Nanobody variants against a loop and its flanking helices in RecO

A loop phenylalanine, its ring surrounded by side chains from the nanobody's CDR3, was the most distinctive residue of this site on the DNA repair protein RecO from Chloroflexota. All structures and binding effects here were computed rather than measured, and may be mistaken.

Target sequence: MSDPREYQTEAVVIKKTKLGEADSILTFFTPRLGKIQGFAKSLRKPKSKMAGHLELLTHSTVSFSRGRNLDTITGAQTIDAFIPLKNDLWLMSCGLYIIELVHQFTAEHQENYGLFQLMLETLTRLCQAENKELVLRYFELHLLESAGYRPQLRQCVACHKALEQTTNYFSPAAGGILCPDCNLNHPFSYPLSLNAQKVLRVLQNDDYSAADRVKIDAVLGREMENVIGGYLKYLLEKEVKSAAWLDTLREQRLQFKRNA

Starting nanobody, numbered sequentially rather than by an antibody scheme: EVQLVESGGGLVQAGGSLRLSCAASGFTVSDSQMGWYRQAPGKQRVVVASISEVFTTGYANSVKGRFTISRDNAKNTVYLQMNSLKPEDTAVYYCARQIMSRWRPTVSWGQGTQVTVSS

Co-folded model of the target and the binder:
């Protein structure tokens, strides 16, 4: 029965909303139930037994009791807390960015097992990977594919001709790359270097282990982040709060490096 | 109070050169994508050149190799160097700031500067 009175699922905590002085509404992403919410009574009290198991960015087994409007969380047990992410401000912000994107690109109760696996793999990679920017760019492209917004990177999205080996233009409105002629009177597009085009194609089409071998300098990384970020902003029609926070932290790190 | 002020236009003979300048105020040019557009009489405004926040440049095919967009962050100014000018380059040239403002693309325009290329 898909609707028992009580149920249990693996879940990652992707959003928390305070309710009154001690209670919370939590949003979870799950492998088989999609995105679901639950009420956590007294979660913010010092004696709460569940608080540590229901922190943001925590993969837990979570138990629910069905309610009229909102299910109640009756238990939680941590599977993986992703501690390395939570011990570094930059990495924690990357993790928060990932779960914010999952929240923004998913509907409630819509099963997406592949995206659940991608989210877990991405959080694990952030804990381990030497190239954190590559992890983010790979996740973003595969999230876009999962959400039905796979960008066209191999041919002009307007005239459908193969792209020449030169600077071309990424159009968020068209959902892909425009050749220079089709870009002439477009209202907004990003010039996209040949190297960025090549790397984006690798990230989009290869599994992570093959893609992880690509070397990306800081300038190329910023170029790709700018273009993918613009596409994400266009699709969501709102500011992604964690993306703005990542930019702030990146600026602080650059200041420290200049002073060193 | 974003302002873009173009200068450097004028009358020039075919084969000649002009350098357009776009002085920006109210924002830092390095934080935005900047571009040059042109509008010939009776035609739509089209992009001629663009430069991203990270110095990636792009050009319309009709001007590639002849025009160069550049940015001087210290002067908060964007340039368009136009060489080997042709009569078909005759147009009003506009400096543009291109941003994702309030999560949608927005273009801010200057007043434009006339470039006339005589044969």
């Amino acid at each position: 029965m898909s609707d028992p009175r009580e149920y249990q699922t693996e879940a990652v905590v992707i959003k928390k909303t305070k309710l009154g002085e001690a209670d919370s509404i939590l949003t979870f992403f799950t492998p088989r139930l999609g995105k679901i919410q639950g009420f956590a009574k007294s979660l913010r009290k010092p004696k709460s037994k569940m608080a540590g198991h229901l922190e943001l960015l925590t993969h837990s087994t979570v138990s629910f009791s069905r309610g009229r409007n909102l299910d109640t969380i009756t238990g939680a047990q941590t599977i993986d807390a992703f501690i390395p992410l939570k011990n570094d401000l930059w990495l924690m912000s990357c993790g928060l960015y990932i779960i914010e994107l999952v929240h923004q690109f998913t509907a409630e109760h819509q099963e997406n097992y592949g995206l659940f696996q991608l989210m877990l793999e991405t959080l694990t990679r952030l804990c381990q990977a030497e190239n954190k920017e590559l992890v983010l760019r790979y996740f973003e492209l595969h999230l876009l594919e999962s959400a039905g917004y796979r960008p066209q990177l191999r041919q002009c999205v307007a005239c459908h001709k193969a792209l020449e080996q030169t600077t071309n233009y990424f159009s968020p409105a068209a959902g892909g790359i425009l050749c220079p002629d089709c870009n002439l009177n477009h209202p907004f597009s990003y010039p996209l270097s040949l190297n960025a085009q090549k790397v984006l194609r690798v990230l989009q089409n290869d599994d992570y282990s093959a893609a992880d071998r690509v070397k990306i300098d800081a300038v190329l990384g910023r170029e790709m982040e700018n273009v993918i970020g613009g596409y994400l902003k266009y699709l969501l029609e709102k500011e992604v709060k964690s993306a703005a926070w990542l930019d702030t932290l990146r600026e602080q790190r650059l200041q420290f490096k200049r002073n060193a | 109070e974003v302002q873009l002020v173009e200068s450097g236009g004028g009358l020039v003979q075919a084969g000649g050169s002009l350098r357009l300048s776009c002085a920006a105020s109210g924002f830092t040019v390095s934080d935005s994508q900047m571009g040059w557009y042109r509008q010939a009489p009776g035609k739509q405004r089209v992009v001629v050149a663009s430069i991203s926040e990270v110095f990636t440049t792009g050009y319309a095919n009709s001007v590639k190799g002849r025009f160069t967009i550049s940015r001087d962050n210290a002067k908060n100014t964007v340039y368009l160097q136009m060489n080997s000018l042709k009569p078909e380059d005759t147009a009003v040239y506009y400096c543009a700031r291109q941003i994702m403002s309030r999560w949608r693309p927005t273009v801010s325009w200057g007043q434009g500067t006339q470039v006339t290329v005589s044969s």

That ring, target Phe188, lay against binder Gln98, Met100 and Pro105, while binder Trp103 reached target Glu237. In CDR2, Thr56 rested on target Pro191 and hydrogen bonded to target Glu223. The framework also took part, with Val46 and Val47 covering target Leu184. This design was the first baseline.

The first trial changed binder Pro105 to Arg and Val107 to Pro, and computed binding went down sharply. Pro105 had touched target Phe188, while Val107 only grazed target Pro187. The variant had no reliable placement, and neither change could be singled out.

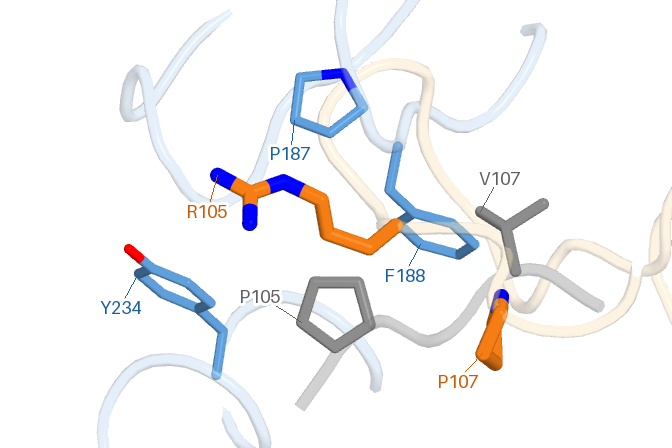
Pro105 to Arg and Val107 to Pro on the earlier pose, with old side chains gray, new ones orange, and target Pro187, Phe188 and Tyr234 blue. These views use one predicted model apiece and draw its polar contacts as dashes; the discussion ignores those that don't recur across predictions.

Pro105 to Leu, tried alone, was far inferior by the score. No dependable pose remained, although leucine usually packs well on aromatic rings. The space beside target Phe188 may have suited only a compact residue.

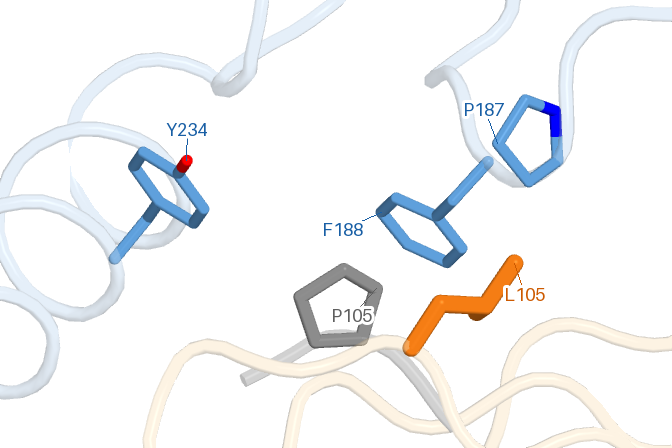
Pro105 to Leu beside target Pro187, Phe188 and Tyr234.

The third trial paired Thr56 to Asn with Pro105 to Gly, and computed binding fell steeply. The changes replaced partners of target Glu223 and Phe188 at once, and the pose became uncertain. Glycine may have loosened CDR3, or asparagine may have fitted poorly against target Pro191.

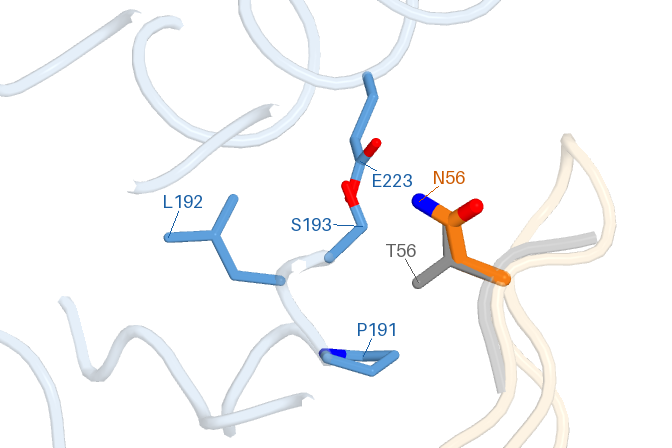
Thr56 to Asn, overlaid on the earlier pose near target Pro191 and Glu223.

With Glu53 to Leu and Gln98 to Tyr, the nanobody was much inferior by the score. Leucine could not reproduce the side-chain hydrogen bond to target Asn226, and tyrosine added bulk where glutamine had met target Phe188. Either could have mattered, but there was no trustworthy complex to inspect.

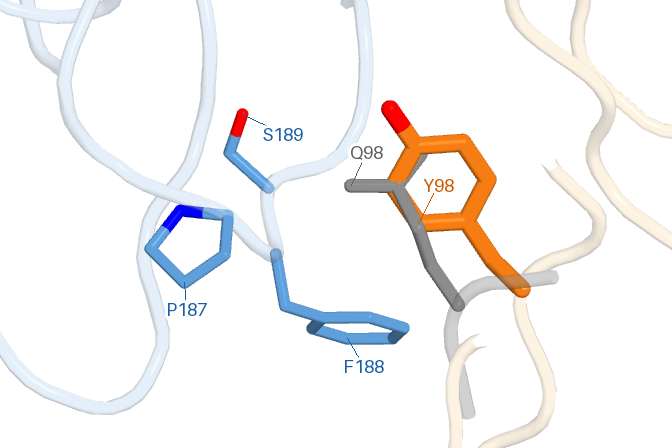
Gln98 to Tyr with target Pro187, Phe188 and Ser189.

The fifth trial combined Thr57 to Ser, Gly58 to Gln, Tyr59 to Met and Gln98 to Met. Computed binding went far down, and no pose was convincing. Binder Gly58 had skimmed target Thr167, Tyr169 and Pro191, so a side chain there might have disturbed the neighbouring backbone bond from binder Tyr59 to target Tyr169.

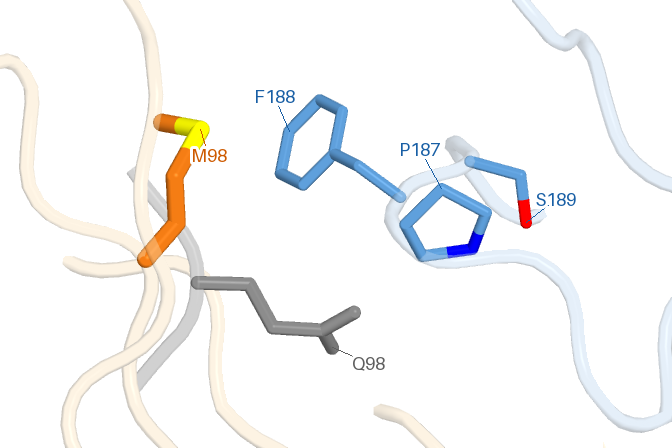
Gln98 to Met, placed on the earlier pose beside target Pro187, Phe188 and Ser189.

Next came Ile99 to Gln and Arg102 to Gly, and computed binding went up greatly. Binder position 99 only brushed target Phe188 before and after. Arg102 had lacked a steady partner, and the glycine just reached target Glu237. Elsewhere, binder Val54 gained target Arg222, binder Met100 gained target Tyr234, and binder Pro105 shifted from target Phe188 to Pro187. The benefit may therefore have come from CDR3 settling differently. Both changes entered the baseline.

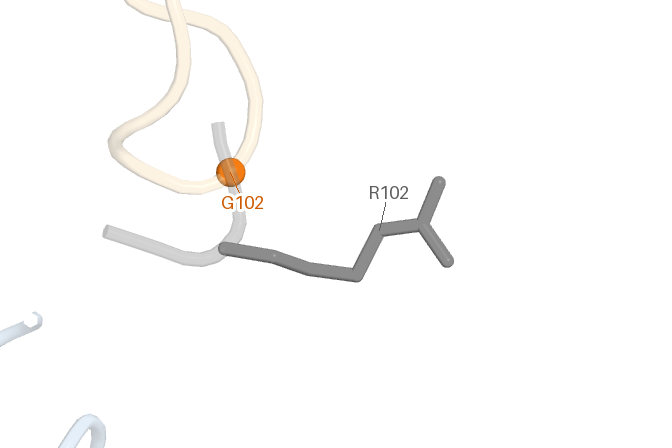
Arg102 to Gly, with no target residue near enough to draw.

Thr56 to Ser with Val107 to Tyr proved far inferior by the score. Thr56 had been lying against target Pro191, Leu192, Ser193 and Glu223. Serine kept the hydroxyl but lacked the methyl group, and tyrosine enlarged a peripheral position. Without a reliable pose, lost packing and new crowding were both plausible.

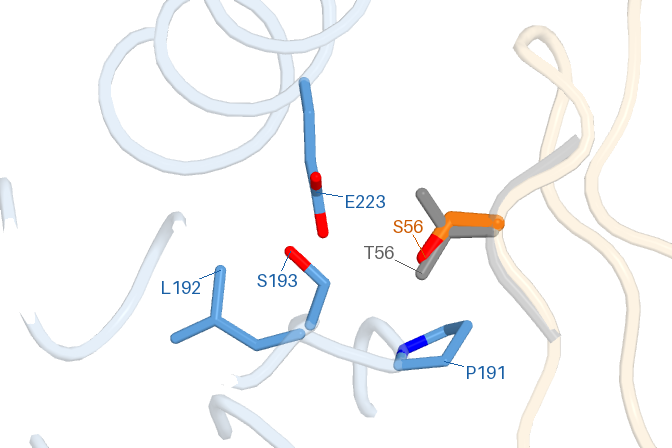
Thr56 to Ser on the earlier pose, with target Pro191, Leu192, Ser193 and Glu223.

In the eighth trial, Trp103 to Ser alone sent computed binding up. The indole had lain against target Lys233 and Glu237, whereas serine met target Tyr234, Glu237 and Lys238. A small polar residue probably sat more comfortably against this charged stretch of helix. Ser103 was carried forward.

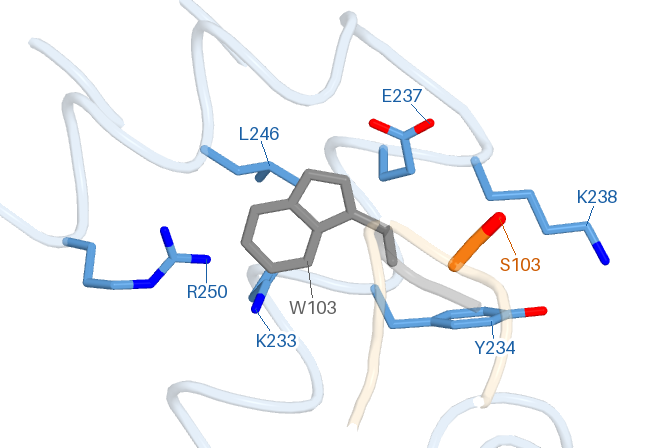
Trp103 to Ser among target Lys233, Tyr234, Glu237 and Lys238.

Computed binding dropped heavily in the ninth trial, Met100 to Val with Ser103 to Val. Val100 kept target Phe188 and added Pro172, Ser189 and Tyr190, but both changed positions lost target Tyr234. Binder Gln98 traded its packing on target Phe188 for a hydrogen bond to the backbone of target Pro187, which also exchanged binder Pro105 for binder Tyr37. The new contacts apparently did not make up for those lost.

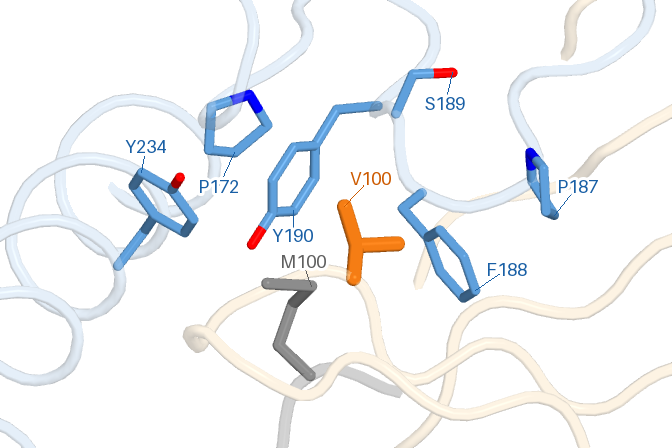
Met100 to Val with target Pro172, Phe188, Tyr190 and Tyr234.

The tenth trial changed Glu53 to Leu, Thr56 to Asn, Met100 to Phe and Gly102 to Trp, and was greatly inferior by the score. It replaced the hydrogen-bond partners of target Asn226 and Glu223 and put large rings into CDR3. The nanobody could not be placed with confidence, leaving the cause open.

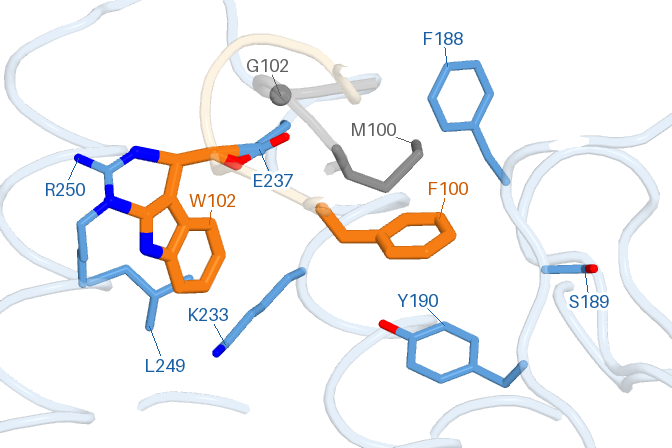
Gly102 to Trp and Met100 to Phe near target Phe188, Tyr190, Lys233 and Glu237.

Thr56 to Val with Pro105 to Ser gave a design superior by the score. Valine, shaped much like threonine, kept the packing on target Pro191, Leu192 and Glu223 without the hydrogen bond. Ser105 lay against target Phe188, where the proline had been touching Pro187. Regaining the ring may have helped, though neither change was tested alone. Both joined the baseline.

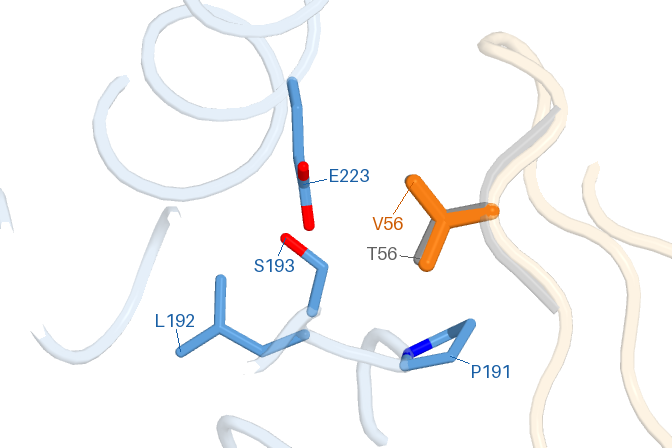
Thr56 to Val against target Pro191, Leu192, Ser193 and Glu223.

After Gly58 to Tyr and Gly102 to Tyr, computed binding went down steeply. Gly58 had lightly touched the target around Tyr169, and Gly102 around Lys233 and Tyr234. No credible pose emerged, perhaps because at least one of these close approaches had no room for a ring.

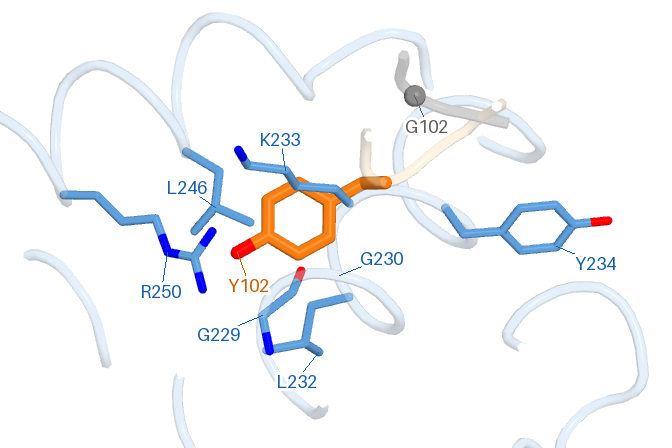
Gly102 to Tyr, superposed on the earlier pose near target Lys233, Tyr234 and Leu246.

The thirteenth trial, Thr57 to Ala, Gln98 to Ala, Met100 to Leu and Ser105 to Pro, was far inferior by the score. All three CDR3 residues had been touching target Phe188. The variant adopted a different pose, with Ala98 on target Met92, Leu100 on target Leu96 and Tyr97, and Pro105 on target Trp90. Replacing the ring's partners together probably undermined the original site.

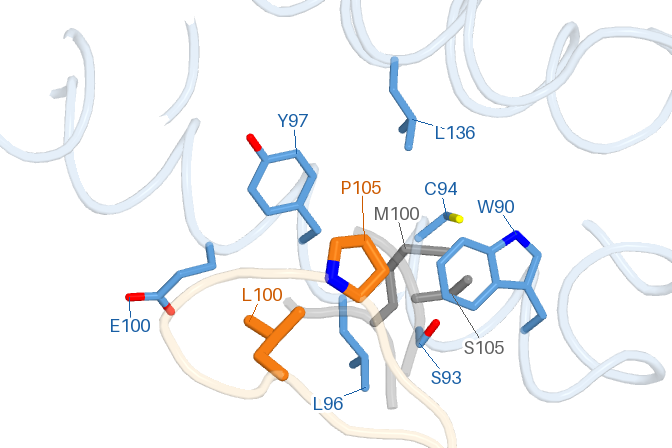
Met100 to Leu and Ser105 to Pro, with the old binder laid onto the new pose near target Trp90, Leu96 and Tyr97.

Glu53 to Arg, Phe55 to Gly, Val56 to Thr and Tyr59 to Asn together took computed binding up. Arg53 hydrogen bonded to target Asn226, which the glutamate had by then only grazed, and Thr56 recovered its bond to target Glu223. Asn59 kept the backbone bond to target Tyr169, and binder position 55 had no steady contact either way. The restored hydrogen bonds offered a plausible explanation, though no change was isolated. All four were kept.

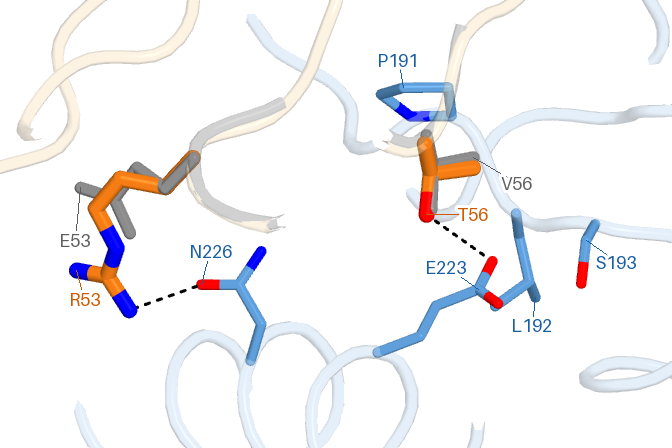
Val56 to Thr and Glu53 to Arg with target Pro191, Glu223 and Asn226.

Ser50 to Glu with Thr57 to Met came out much inferior by the score. Ser50 had just reached target Tyr169 and Pro191, and Thr57 target Thr167 and Pro191. The pose was uncertain, but longer side chains, one of them charged, may not have fitted against this uncharged surface.

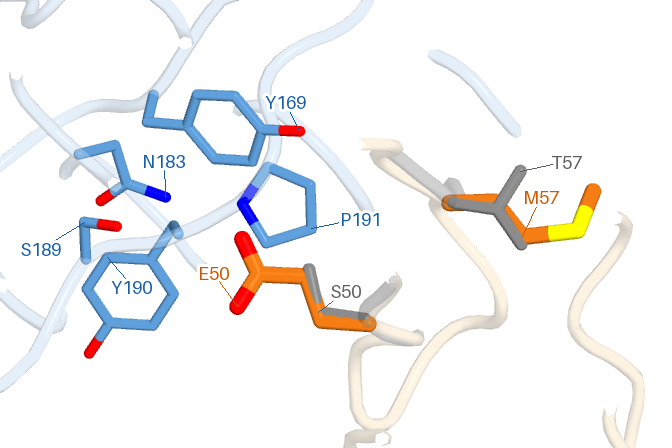
Ser50 to Glu and Thr57 to Met on the earlier pose, near target Tyr169, Ser189 and Pro191.

Ser52 to Glu, on its own, drove computed binding far down. The serine had rested against target Pro191, and the variant found no secure placement. Glutamate was probably too large there, and might also have been repelled by nearby target Glu223.

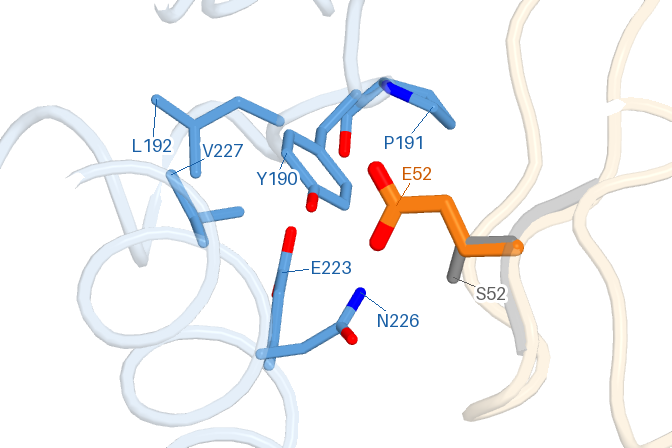
Ser52 to Glu beside target Pro191, Glu223 and Asn226.

The best design came from the fourteenth trial and was far superior to the start by the score, with a confidently predicted interface. It carried Glu53 to Arg, Phe55 to Gly, Tyr59 to Asn, Ile99 to Gln, Arg102 to Gly, Trp103 to Ser and Pro105 to Ser.

Final sequence: EVQLVESGGGLVQAGGSLRLSCAASGFTVSDSQMGWYRQAPGKQRVVVASISRVGTTGNANSVKGRFTISRDNAKNTVYLQMNSLKPEDTAVYYCARQQMSGSRSTVSWGQGTQVTVSS

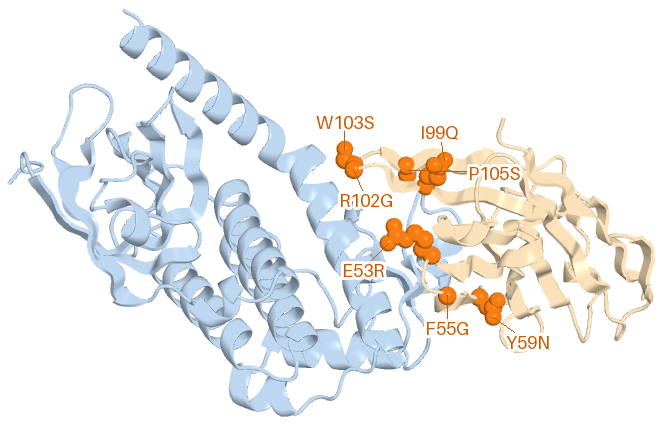
The final complex, with the target pale blue, the binder pale orange and side chains that differ from the start as orange spheres.

The predictions favored a binder that surrounded target Phe188 with Gln33, Gln98, Met100 and a compact residue such as Ser105, and offered small Gly102 and Ser103 to the target helix around Tyr234. In CDR2 they favored a small Ser52 and a beta-branched threonine or valine at 56 against target Pro191, Val54 against target Arg222 and Glu223, and a side chain at 53 able to hydrogen bond to target Asn226. Position 59 reached target Tyr169 through its backbone, as either tyrosine or asparagine.

The framework contacts were never varied: binder Val46 and Val47 covered target Leu184, and binder Gln44, Asn61 and Lys64 hydrogen bonded to target Asn185, Asp181 and Thr166, respectively. The clearest things to avoid in the binder were glutamate at 52 and leucine at 105. Less certainly, since the changes came in groups, the predictions disfavored added bulk at 50, 58 and 102, and replacing Gln98 or Met100.